# A helical minibinder on a gamma carbonic anhydrase, trial by trial

## The surface being covered

The binder sits on an exposed face where strands, loops and a C-terminal helix of the target meet. The target is a gamma carbonic anhydrase family protein from Candidatus Marinimicrobia. The binder is an 81-residue bundle of helices. Every structure here is modeled, and every verdict on binding is a prediction drawn from a score of that modeled interface, not a measurement.

Target sequence: MIIRPYQGKTPKIHPTAWIAENAVIIGDVEIGPRVNIWYNVVIRGDLNRIVIGAETNVQDGVIIHVESEDGPCLIGKRVTVGHAAIVHGCRVGDHALIGMGATVLSWADLGAGCLIAGNALIKEREIVPARTLWAGVPAKQRGEVNDEMFSRMSEGCDHYLHLADEYQRQDS

Starting binder sequence: SKEELKQALLNEMKQFAKEEFQKILNTEDEEERQKKVKELAEKVDAFLDLYEEKFGKDSSLNQFMFFVFEFYMELDRKRHQ

Predicted structure:
Amino acid sequence: MIIRPYQGKTPKIHPTAWIAENAVIIGDVEIGPRVNIWYNVVIRGDLNRIVIGAETNVQDGVIIHVESEDGPCLIGKRVTVGHAAIVHGCRVGDHALIGMGATVLSWADLGAGCLIAGNALIKEREIVPARTLWAGVPAKQRGEVNDEMFSRMSEGCDHYLHLADEYQRQDS
Amino acid sequence: SKEELKQALLNEMKQFAKEEFQKILNTEDEEERQKKVKELAEKVDAFLDLYEEKFGKDSSLNQFMFFVFEFYMELDRKRHQ
């Protein structure tokens, strides 16, 4: 893994987090307990800060960057950031799921437990209410996240926690 | 009936998505796989627009999106085998 300071700010990584060997983490980045960061991920907190809450999984090829003008990237706990997603200068509430290949643009506000479908584009400054389901390019609300969907999202998050434990054991 | 037509369209699209996800699971080249994922998403989006125009947002549409979400979960699990 590449852990690189920028302008005197070094990534702060909780000891229980698991980070793949080729991930790149730069600058003002805070990574919470049991966060798991997978292969080819780039997290660059140079122009503003990045916070990733506990038990969040950041899957292969994800790019997380910031916006200098009031655009930190603040990701809550138990969030799933699907393969190859782009999360840029936005707020992501707890338990949200960002589908594979989705793009979330600057100053968007994703409410807790929302589900962003794969390949969706969340426009700048979009407000996604909690427990809503969004899809399309550009994305619009298509439905709601009911308790069954939420439970399945939570199971996915647990699956990644177990998988990270397995990878960590093989490293030892 | 309108309800019968709606369910037939949902079932047809579910079968289509299932077949495309199976092709995605069997695609080894990452670039080709990502292209197929994008193409499937575009077709699903077009279906969603058509469905909403004809029937509006309803629980059947919500269940269809959950069905598609389940394929995301399946794809993800198989990539770790």

The covered surface has three parts. One is a basic strand edge, Lys140 to Arg142. Another is an apolar patch built from Leu97, Met100, Leu115 and Leu133. The last is a helix carrying Glu148, Met149, Arg152, Met153 and Tyr160, with His83 nearby. The binder meets them with helix 2, helix 3 and the loop between.

## The basic strand edge and the helix beside it

Trial 1 makes the swap Q34L/D49R/F66V. In the parent, binder Gln34 grazes target Ala84, Asp49 forms salt bridges with target Lys140 and Arg142, and Phe66 packs against target Glu148, Met149 and Arg152. For Q34L/D49R/F66V, predicted binding to the target is much lower, and the parent stays. The model no longer places the binder with confidence, so no new contacts can be read. A likely factor is D49R, which sets a positive charge against two others.

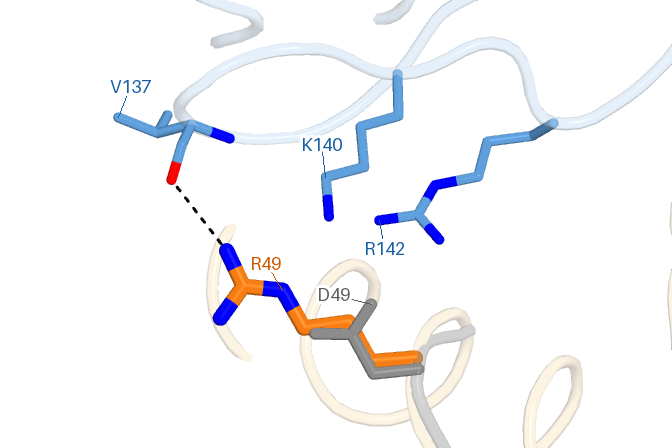
D49R near target Val137, Lys140 and Arg142, with the old side chain gray, the new one orange and the target's residues blue. Each close-up shows one of several predicted models, with close polar atoms joined by dashes; the discussion ignores those that don't recur across predictions.

Trial 2 makes the swap L48E/E52D/N62Y. Binder Leu48 packs on target Arg142, Glu52 forms a salt bridge with the same arginine, and the Asn62 side chain hydrogen-bonds to the backbone of target Glu144. Checked in silico, L48E/E52D/N62Y looks like a severe binder downgrade, and the parent is kept. Again no dependable pose emerges. Tyr62 is much bulkier than asparagine and may not fit, though the three swaps cannot be separated.

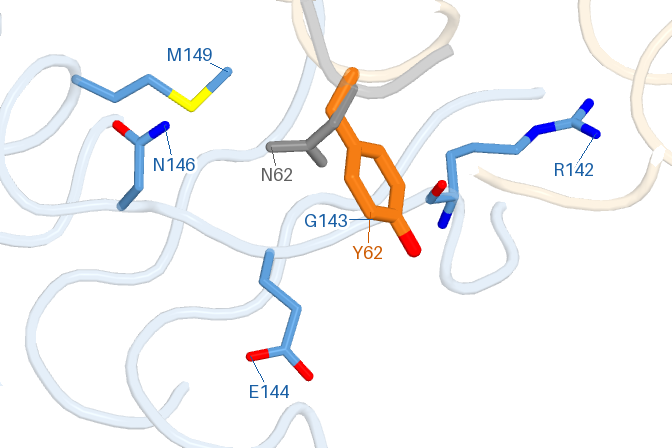
N62Y, laid onto the earlier design's pose, near target Arg142, Gly143, Glu144, Asn146 and Met149.

Trial 3 makes the swap D49L/N62S/D76S. Asp49 and Asn62 hold the contacts already described, while binder Asp76 hydrogen-bonds to target His83 and Tyr160. The binder bearing D49L/N62S/D76S is predicted to underperform the running best by a wide margin, so the parent is unchanged. The modeled placement is too uncertain to interpret. Two acids are gone, and the lost negative charge is a plausible cause.

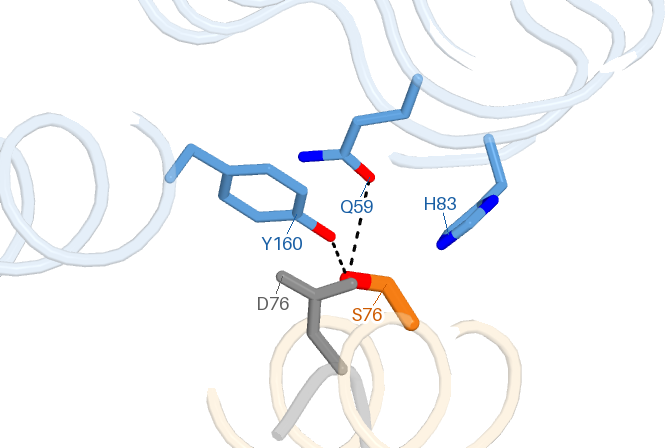
D76S near target Gln59, His83 and Tyr160.

Trial 4 makes the swap M65W/F69N/Y72L, all on helix 3. Binder Met65 packs on target Leu133, Phe69 on target Leu97, Leu115 and Met153, and Tyr72 on target Met100. Our model suggests that M65W/F69N/Y72L strongly hinders recognition of the target, and the parent holds. The pose is lost once more. F69N puts a polar group where the target is apolar, which probably hurts, but the bulky Trp65 may matter as much.

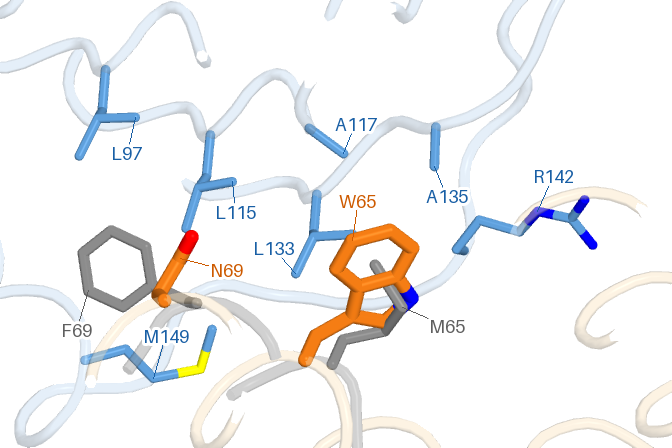
M65W and F69N near target Leu97, Leu115, Ala117, Leu133, Ala135, Arg142 and Met149.

## Met100, His83 and the ends of the helices

Trial 5 makes the swap V37M/E52I/Y72E. Binder Val37 and Tyr72 both pack on target Met100, and Glu52 pairs with target Arg142. For V37M/E52I/Y72E, predicted binding is higher, and this design becomes the parent. Met37 keeps the Met100 contact, Ile52 only grazes Arg142, and Glu72 lightly touches Met100 and Gly118. Binder Asp45 gains a salt bridge with Arg142, perhaps because Glu52 no longer competes for it. Which swap helps most is unresolved.

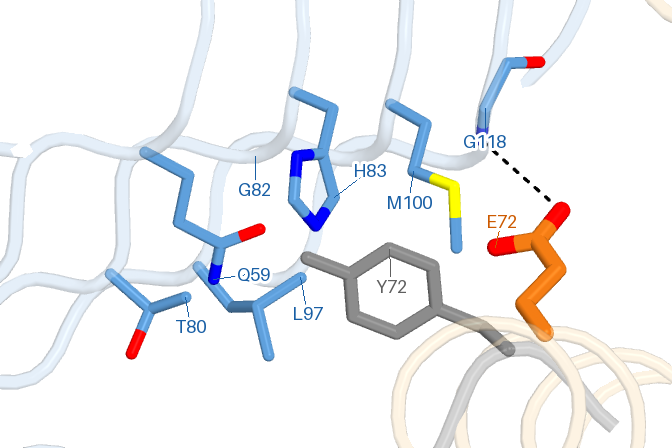
Y72E near target Gln59, Thr80, Gly82, His83, Leu97, Met100 and Gly118.

Trial 6 makes the swap F47Y/H80Y. Binder Phe47 has no lasting contact with the target, while His80 packs on target His83 and hydrogen-bonds to Tyr160. Checked in silico, F47Y/H80Y looks like a binder upgrade, and it is carried forward as the parent. Tyr47 still touches nothing steadily. Tyr80 packs on His83 and Met100, its backbone hydrogen-bonds to His83, and Gln81 now packs on Tyr160. The larger aromatic ring at 80 plausibly explains the added reach.

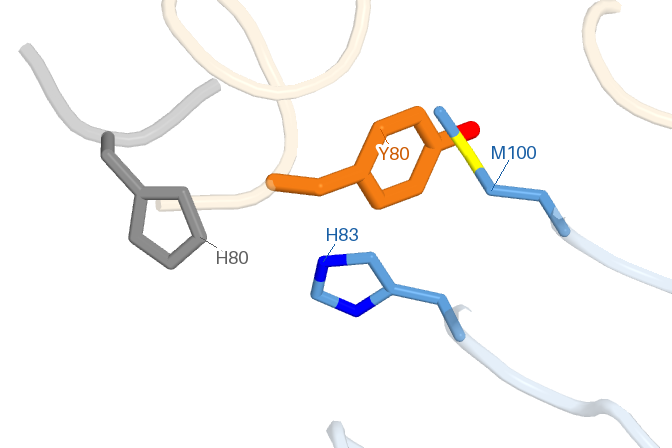
H80Y near target His83 and Met100, with the old binder laid onto the new pose.

Trial 7 makes the swap A41Q/M65Y. Binder Ala41 brushes target Gly118 and Asn119, and Met65 packs on target Leu133. The binder bearing A41Q/M65Y is predicted to fall far short of the running best, and the parent remains. There is no reliable pose to examine. Both new side chains are larger and more polar than the old ones, so crowding is a reasonable suspicion at either site.

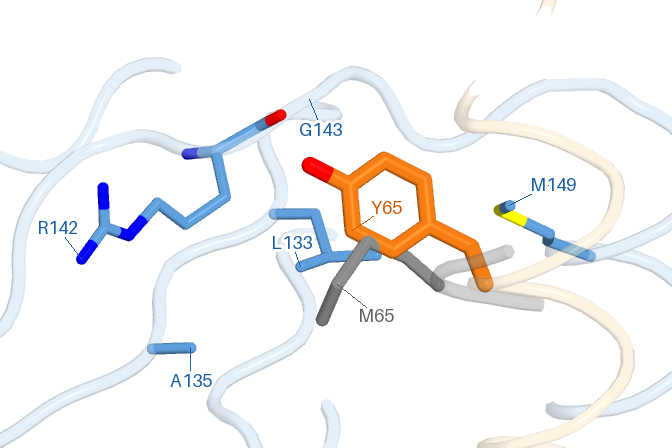
M65Y, laid onto the earlier design's pose, near target Leu133, Ala135, Arg142, Gly143 and Met149.

Trial 8 makes the swap K57L/F66L. The side chain of binder Lys57, in the loop, hydrogen-bonds to the backbone of target Gln141, and Phe66 packs on target Glu148 and Met149. Our model suggests that K57L/F66L hinders recognition of the target, so the parent stays. Leu57 packs on Arg142 but cannot form the hydrogen bond. Leu66 keeps only Met149, and Tyr80 loses its backbone bond to His83.

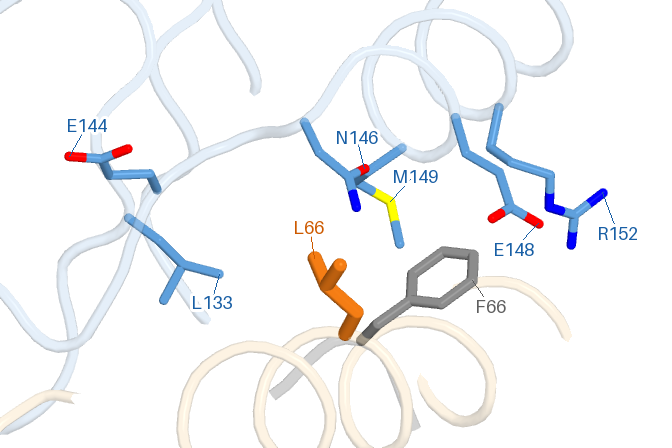
F66L near target Leu133, Glu144, Asn146, Glu148, Met149 and Arg152.

## Glu148, Met149 and Arg152

Trial 9 makes the swap F66L/E70F. Phe66 packs as before, and binder Glu70 forms a salt bridge with target Arg152. For F66L/E70F, predicted binding is lower, and the parent is retained. Leu66 still packs on Glu148 and Met149, Phe70 lies against Arg152, and Gln81 picks up Leu163. The lost charge pairing at Arg152 is a likely cost, although F66L is present too.

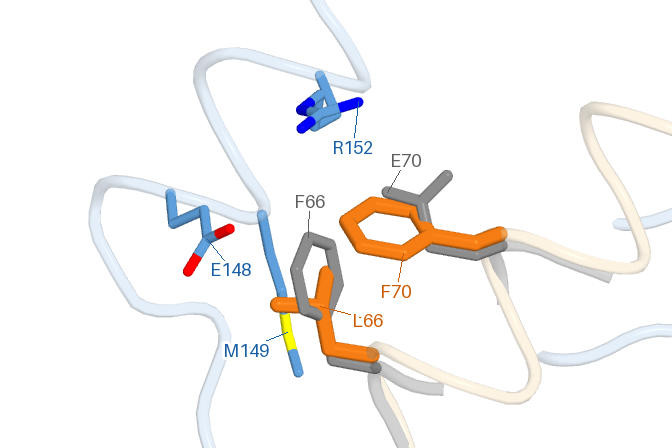
F66L and E70F near target Glu148, Met149 and Arg152.

Trial 10 makes the swap L48A/F66T/E72D/Q81R. Leu48 packs on target Arg142, Phe66 on Glu148 and Met149, Glu72 grazes Ala117 and Gly118, and Gln81 hydrogen-bonds to target His159 and packs on Tyr160. Checked in silico, L48A/F66T/E72D/Q81R looks like a binder downgrade, and the parent stands. Ala48 still meets Arg142, Thr66 keeps only Met149, Asp72 grazes Met100 and Gly118, and Arg81 packs without the hydrogen bond. New contacts from Asn62 to Gly143 and Met65 to Arg142 do not compensate. Shrinking two apolar side chains may be the main loss.

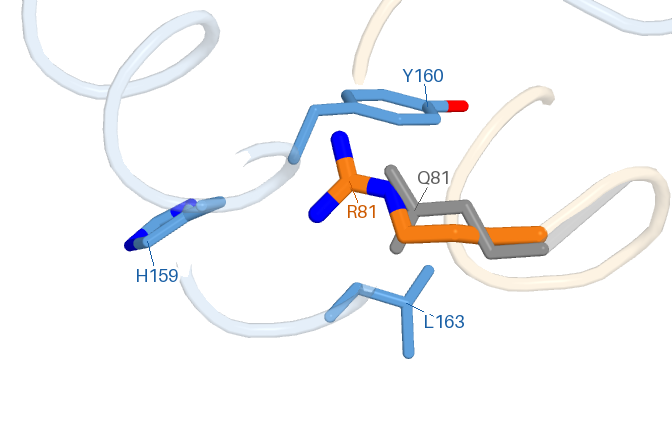
Q81R near target His159, Tyr160 and Leu163.

Trial 11 makes the swap K57M/D76K/R77I/Y80I. Lys57 bonds to the Gln141 backbone, Asp76 to target His83 and Tyr160, Arg77 packs on target His159, and Tyr80 covers His83 and Met100. The binder bearing K57M/D76K/R77I/Y80I is predicted to underperform the running best badly, and the parent is kept. Met57 packs on Arg142, Lys76 on His83 and Met100, Ile77 grazes His159, and Ile80 shifts to Tyr160 and Leu163, while Gln81 leaves Tyr160. Losing the acid at 76 is one probable reason among several.

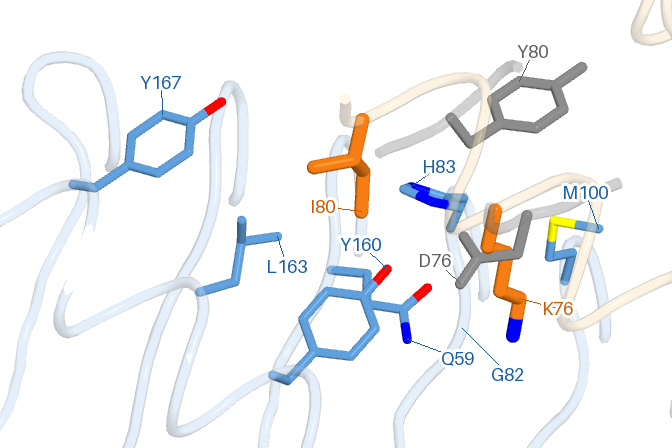
D76K and Y80I near target Gln59, Gly82, His83, Met100, Tyr160, Leu163 and Tyr167.

Trial 12 makes the swap F69L/E72A. Phe69 packs on target Leu97, Leu115, Arg152 and Met153, and Glu72 grazes Ala117 and Gly118. Our model suggests that F69L/E72A does not noticeably affect recognition of the target, so the parent is not replaced. Leu69 packs on Leu115, Met149 and Arg152, Ala72 touches nothing steadily, and Gln81 gains Leu163. Leucine is still apolar and fairly large, which may be enough here.

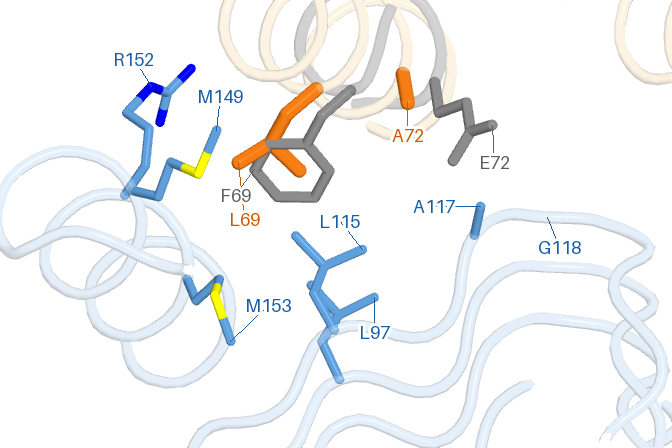
F69L and E72A near target Leu97, Leu115, Ala117, Gly118, Met149, Arg152 and Met153.

Trial 13 makes the swap L25A/F66L/M73Q/L75I. Phe66 packs on target Glu148 and Met149, and binder Met73 on target Arg152; Leu25 and Leu75 have no steady contact. For L25A/F66L/M73Q/L75I, predicted binding is lower, and the parent carries on. Leu66 keeps both its partners, Gln73 loses Arg152, and Gln81 gains Leu163. Positions 25 and 75 remain without contacts. These changes do not clearly explain the drop.

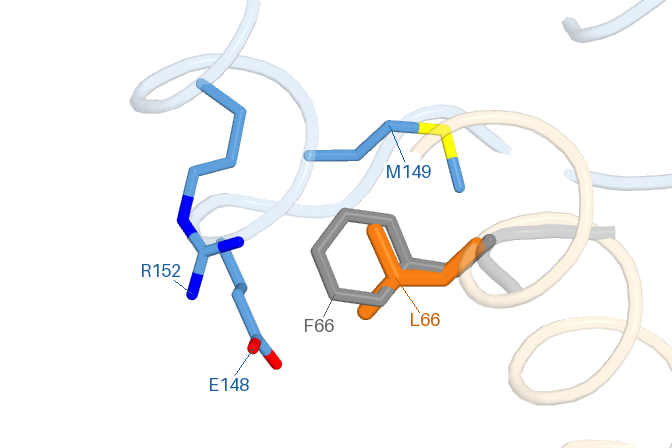
F66L near target Glu148, Met149 and Arg152.

## Arg142 and its neighbors

Trial 14 makes the swap D45V/E70Y. Binder Asp45 packs on target Gly136 and forms a salt bridge with Arg142, while Glu70 pairs with Arg152. Checked in silico, D45V/E70Y looks like a binder downgrade, and the parent stays. Val45 still packs on Gly136, Tyr70 only grazes Arg152, and Asp49 loses its link to Lys140. Removing two negative charges from a basic surface is the likely cause.

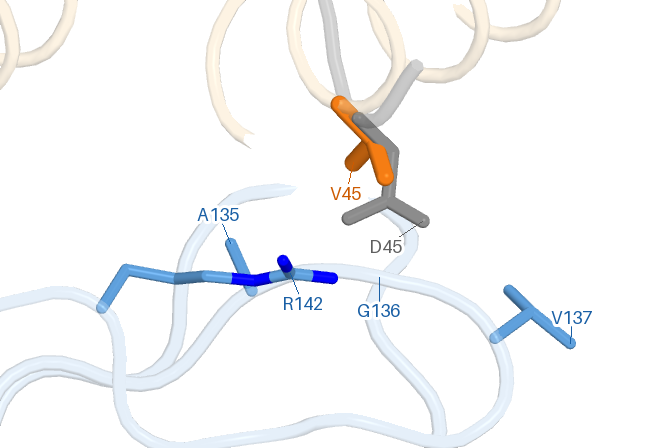
D45V near target Ala135, Gly136, Val137 and Arg142.

Trial 15 makes the swap L48W/M73Q. Leu48 packs on target Arg142 and Met73 on Arg152. The binder bearing L48W/M73Q is predicted to do far worse than the running best, which keeps its place. Trp48 packs on Arg142 and hydrogen-bonds to its backbone, Gln73 grazes Leu97, and Lys57 loses its bond to Gln141. The bulk of tryptophan may disturb the neighboring loop.

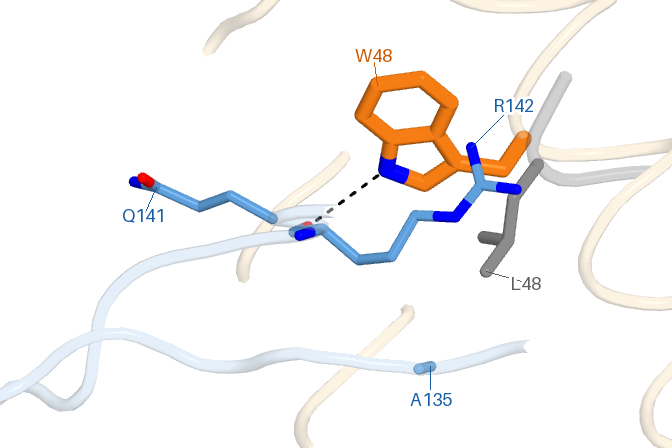
L48W near target Ala135, Gln141 and Arg142.

Trial 16 makes the swap N62H/Y80L/Q81K. Asn62 bonds to the Glu144 backbone, Tyr80 covers His83 and Met100, and Gln81 meets His159 and Tyr160. Our model suggests that N62H/Y80L/Q81K severely hinders recognition of the target, and the parent remains. His62 keeps the bond and adds Asn146 and Met149, and Ala41 packs on Asn119. Leu80, however, only grazes His83, and Lys81 has no steady contact. Losing the aromatic ring at 80 is a plausible part of the cost.

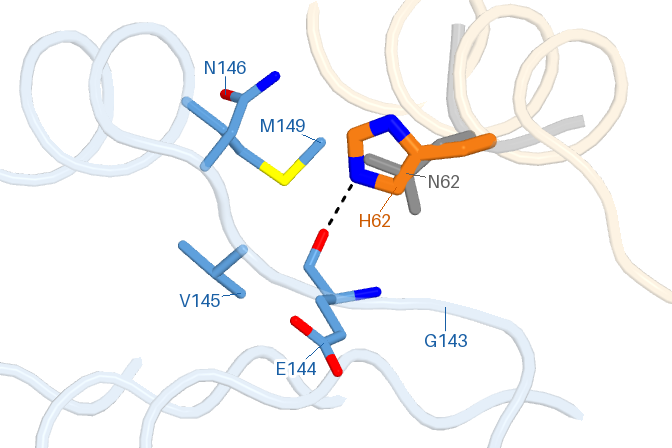
N62H near target Gly143, Glu144, Val145, Asn146 and Met149.

Trial 17 makes the swap L5E/K14R/I52V/M73Q. Leu5 and Lys14, on helix 1, do not touch the target; Ile52 grazes target Arg142, and Met73 packs on Arg152. For L5E/K14R/I52V/M73Q, predicted binding is higher, and this design becomes the parent. Positions 5 and 14 still make no contact, Val52 grazes Arg142, Gln73 grazes Leu97, and Met65 now also packs on Arg142. The contacts do not account for the gain, and no single swap can claim it.

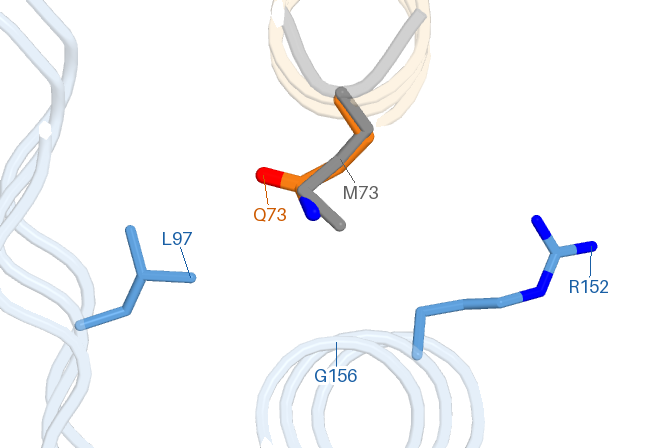
M73Q near target Leu97, Arg152 and Gly156.

Trial 18 makes the swap D45S/D49S/M65F/D76R. Asp45 and Asp49 pair with target Arg142, Asp49 also with Lys140, Met65 packs on Leu133 and Arg142, and Asp76 bonds to His83 and Tyr160. Checked in silico, D45S/D49S/M65F/D76R looks like a drastic binder downgrade, and the parent is untouched. The model finds no trustworthy pose. Three acids vanish at once, a probable cause, with M65F a possible contributor.

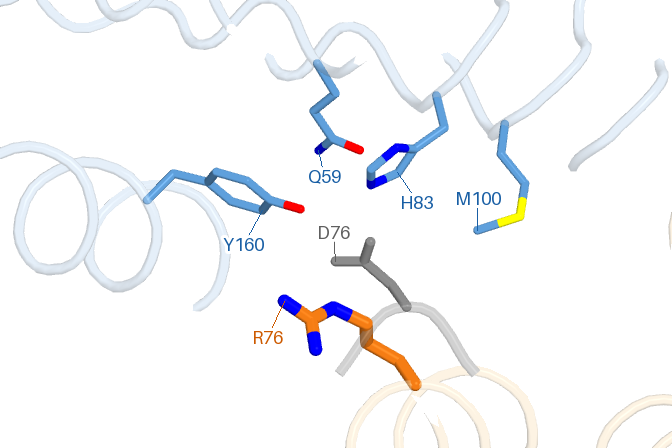
D76R, laid onto the earlier design's pose, near target Gln59, His83, Met100 and Tyr160.

## The resulting design

The best design overall is the one from trial 17. It carries L5E, K14R, V37M, F47Y, E52V, Y72E, M73Q and H80Y relative to the start, and its predicted binding is much higher.

Final binder sequence: SKEEEKQALLNEMRQFAKEEFQKILNTEDEEERQKKMKELAEKVDAYLDLYVEKFGKDSSLNQFMFFVFEFEQELDRKRYQ

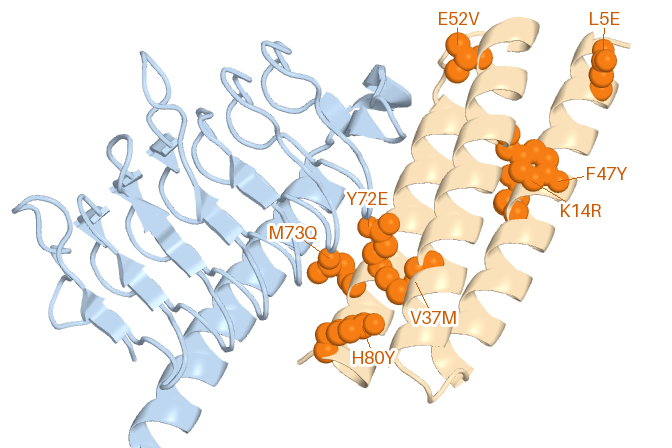
The whole final complex, target pale blue and binder pale orange, with side chains that differ from the start as orange spheres.

## What this target wants from a binder

The predictions favor acids facing the target's basic residues: Asp45 and Asp49 toward Arg142 and Lys140, and Glu70 toward Arg152. Every swap that removes one of them sits in a design that scores lower, though always alongside other swaps. Position 52 is different, since small apolar residues there appear in both improved designs.

Asp76, beside His83 and Tyr160, is best left acidic; serine, lysine and arginine all come with large predicted losses. Asn62 and Lys57 are best kept for their side-chain bonds to the target's backbone, although His62 keeps its bond in a design that still fails.

In the apolar core, the predictions favor Phe66 over leucine, valine or threonine, a medium-sized Leu48, and a flexible Met65 rather than any aromatic ring. Position 69 seems to accept leucine but probably not asparagine. At position 80, tyrosine over His83 and Met100 looks better than leucine or isoleucine.

What to avoid is positive charge near Lys140 and Arg142, bulk at positions 48 and 65, and the loss of several anchors at once. Because the swaps came in groups, each of these lessons is a lead to test singly, not a settled rule.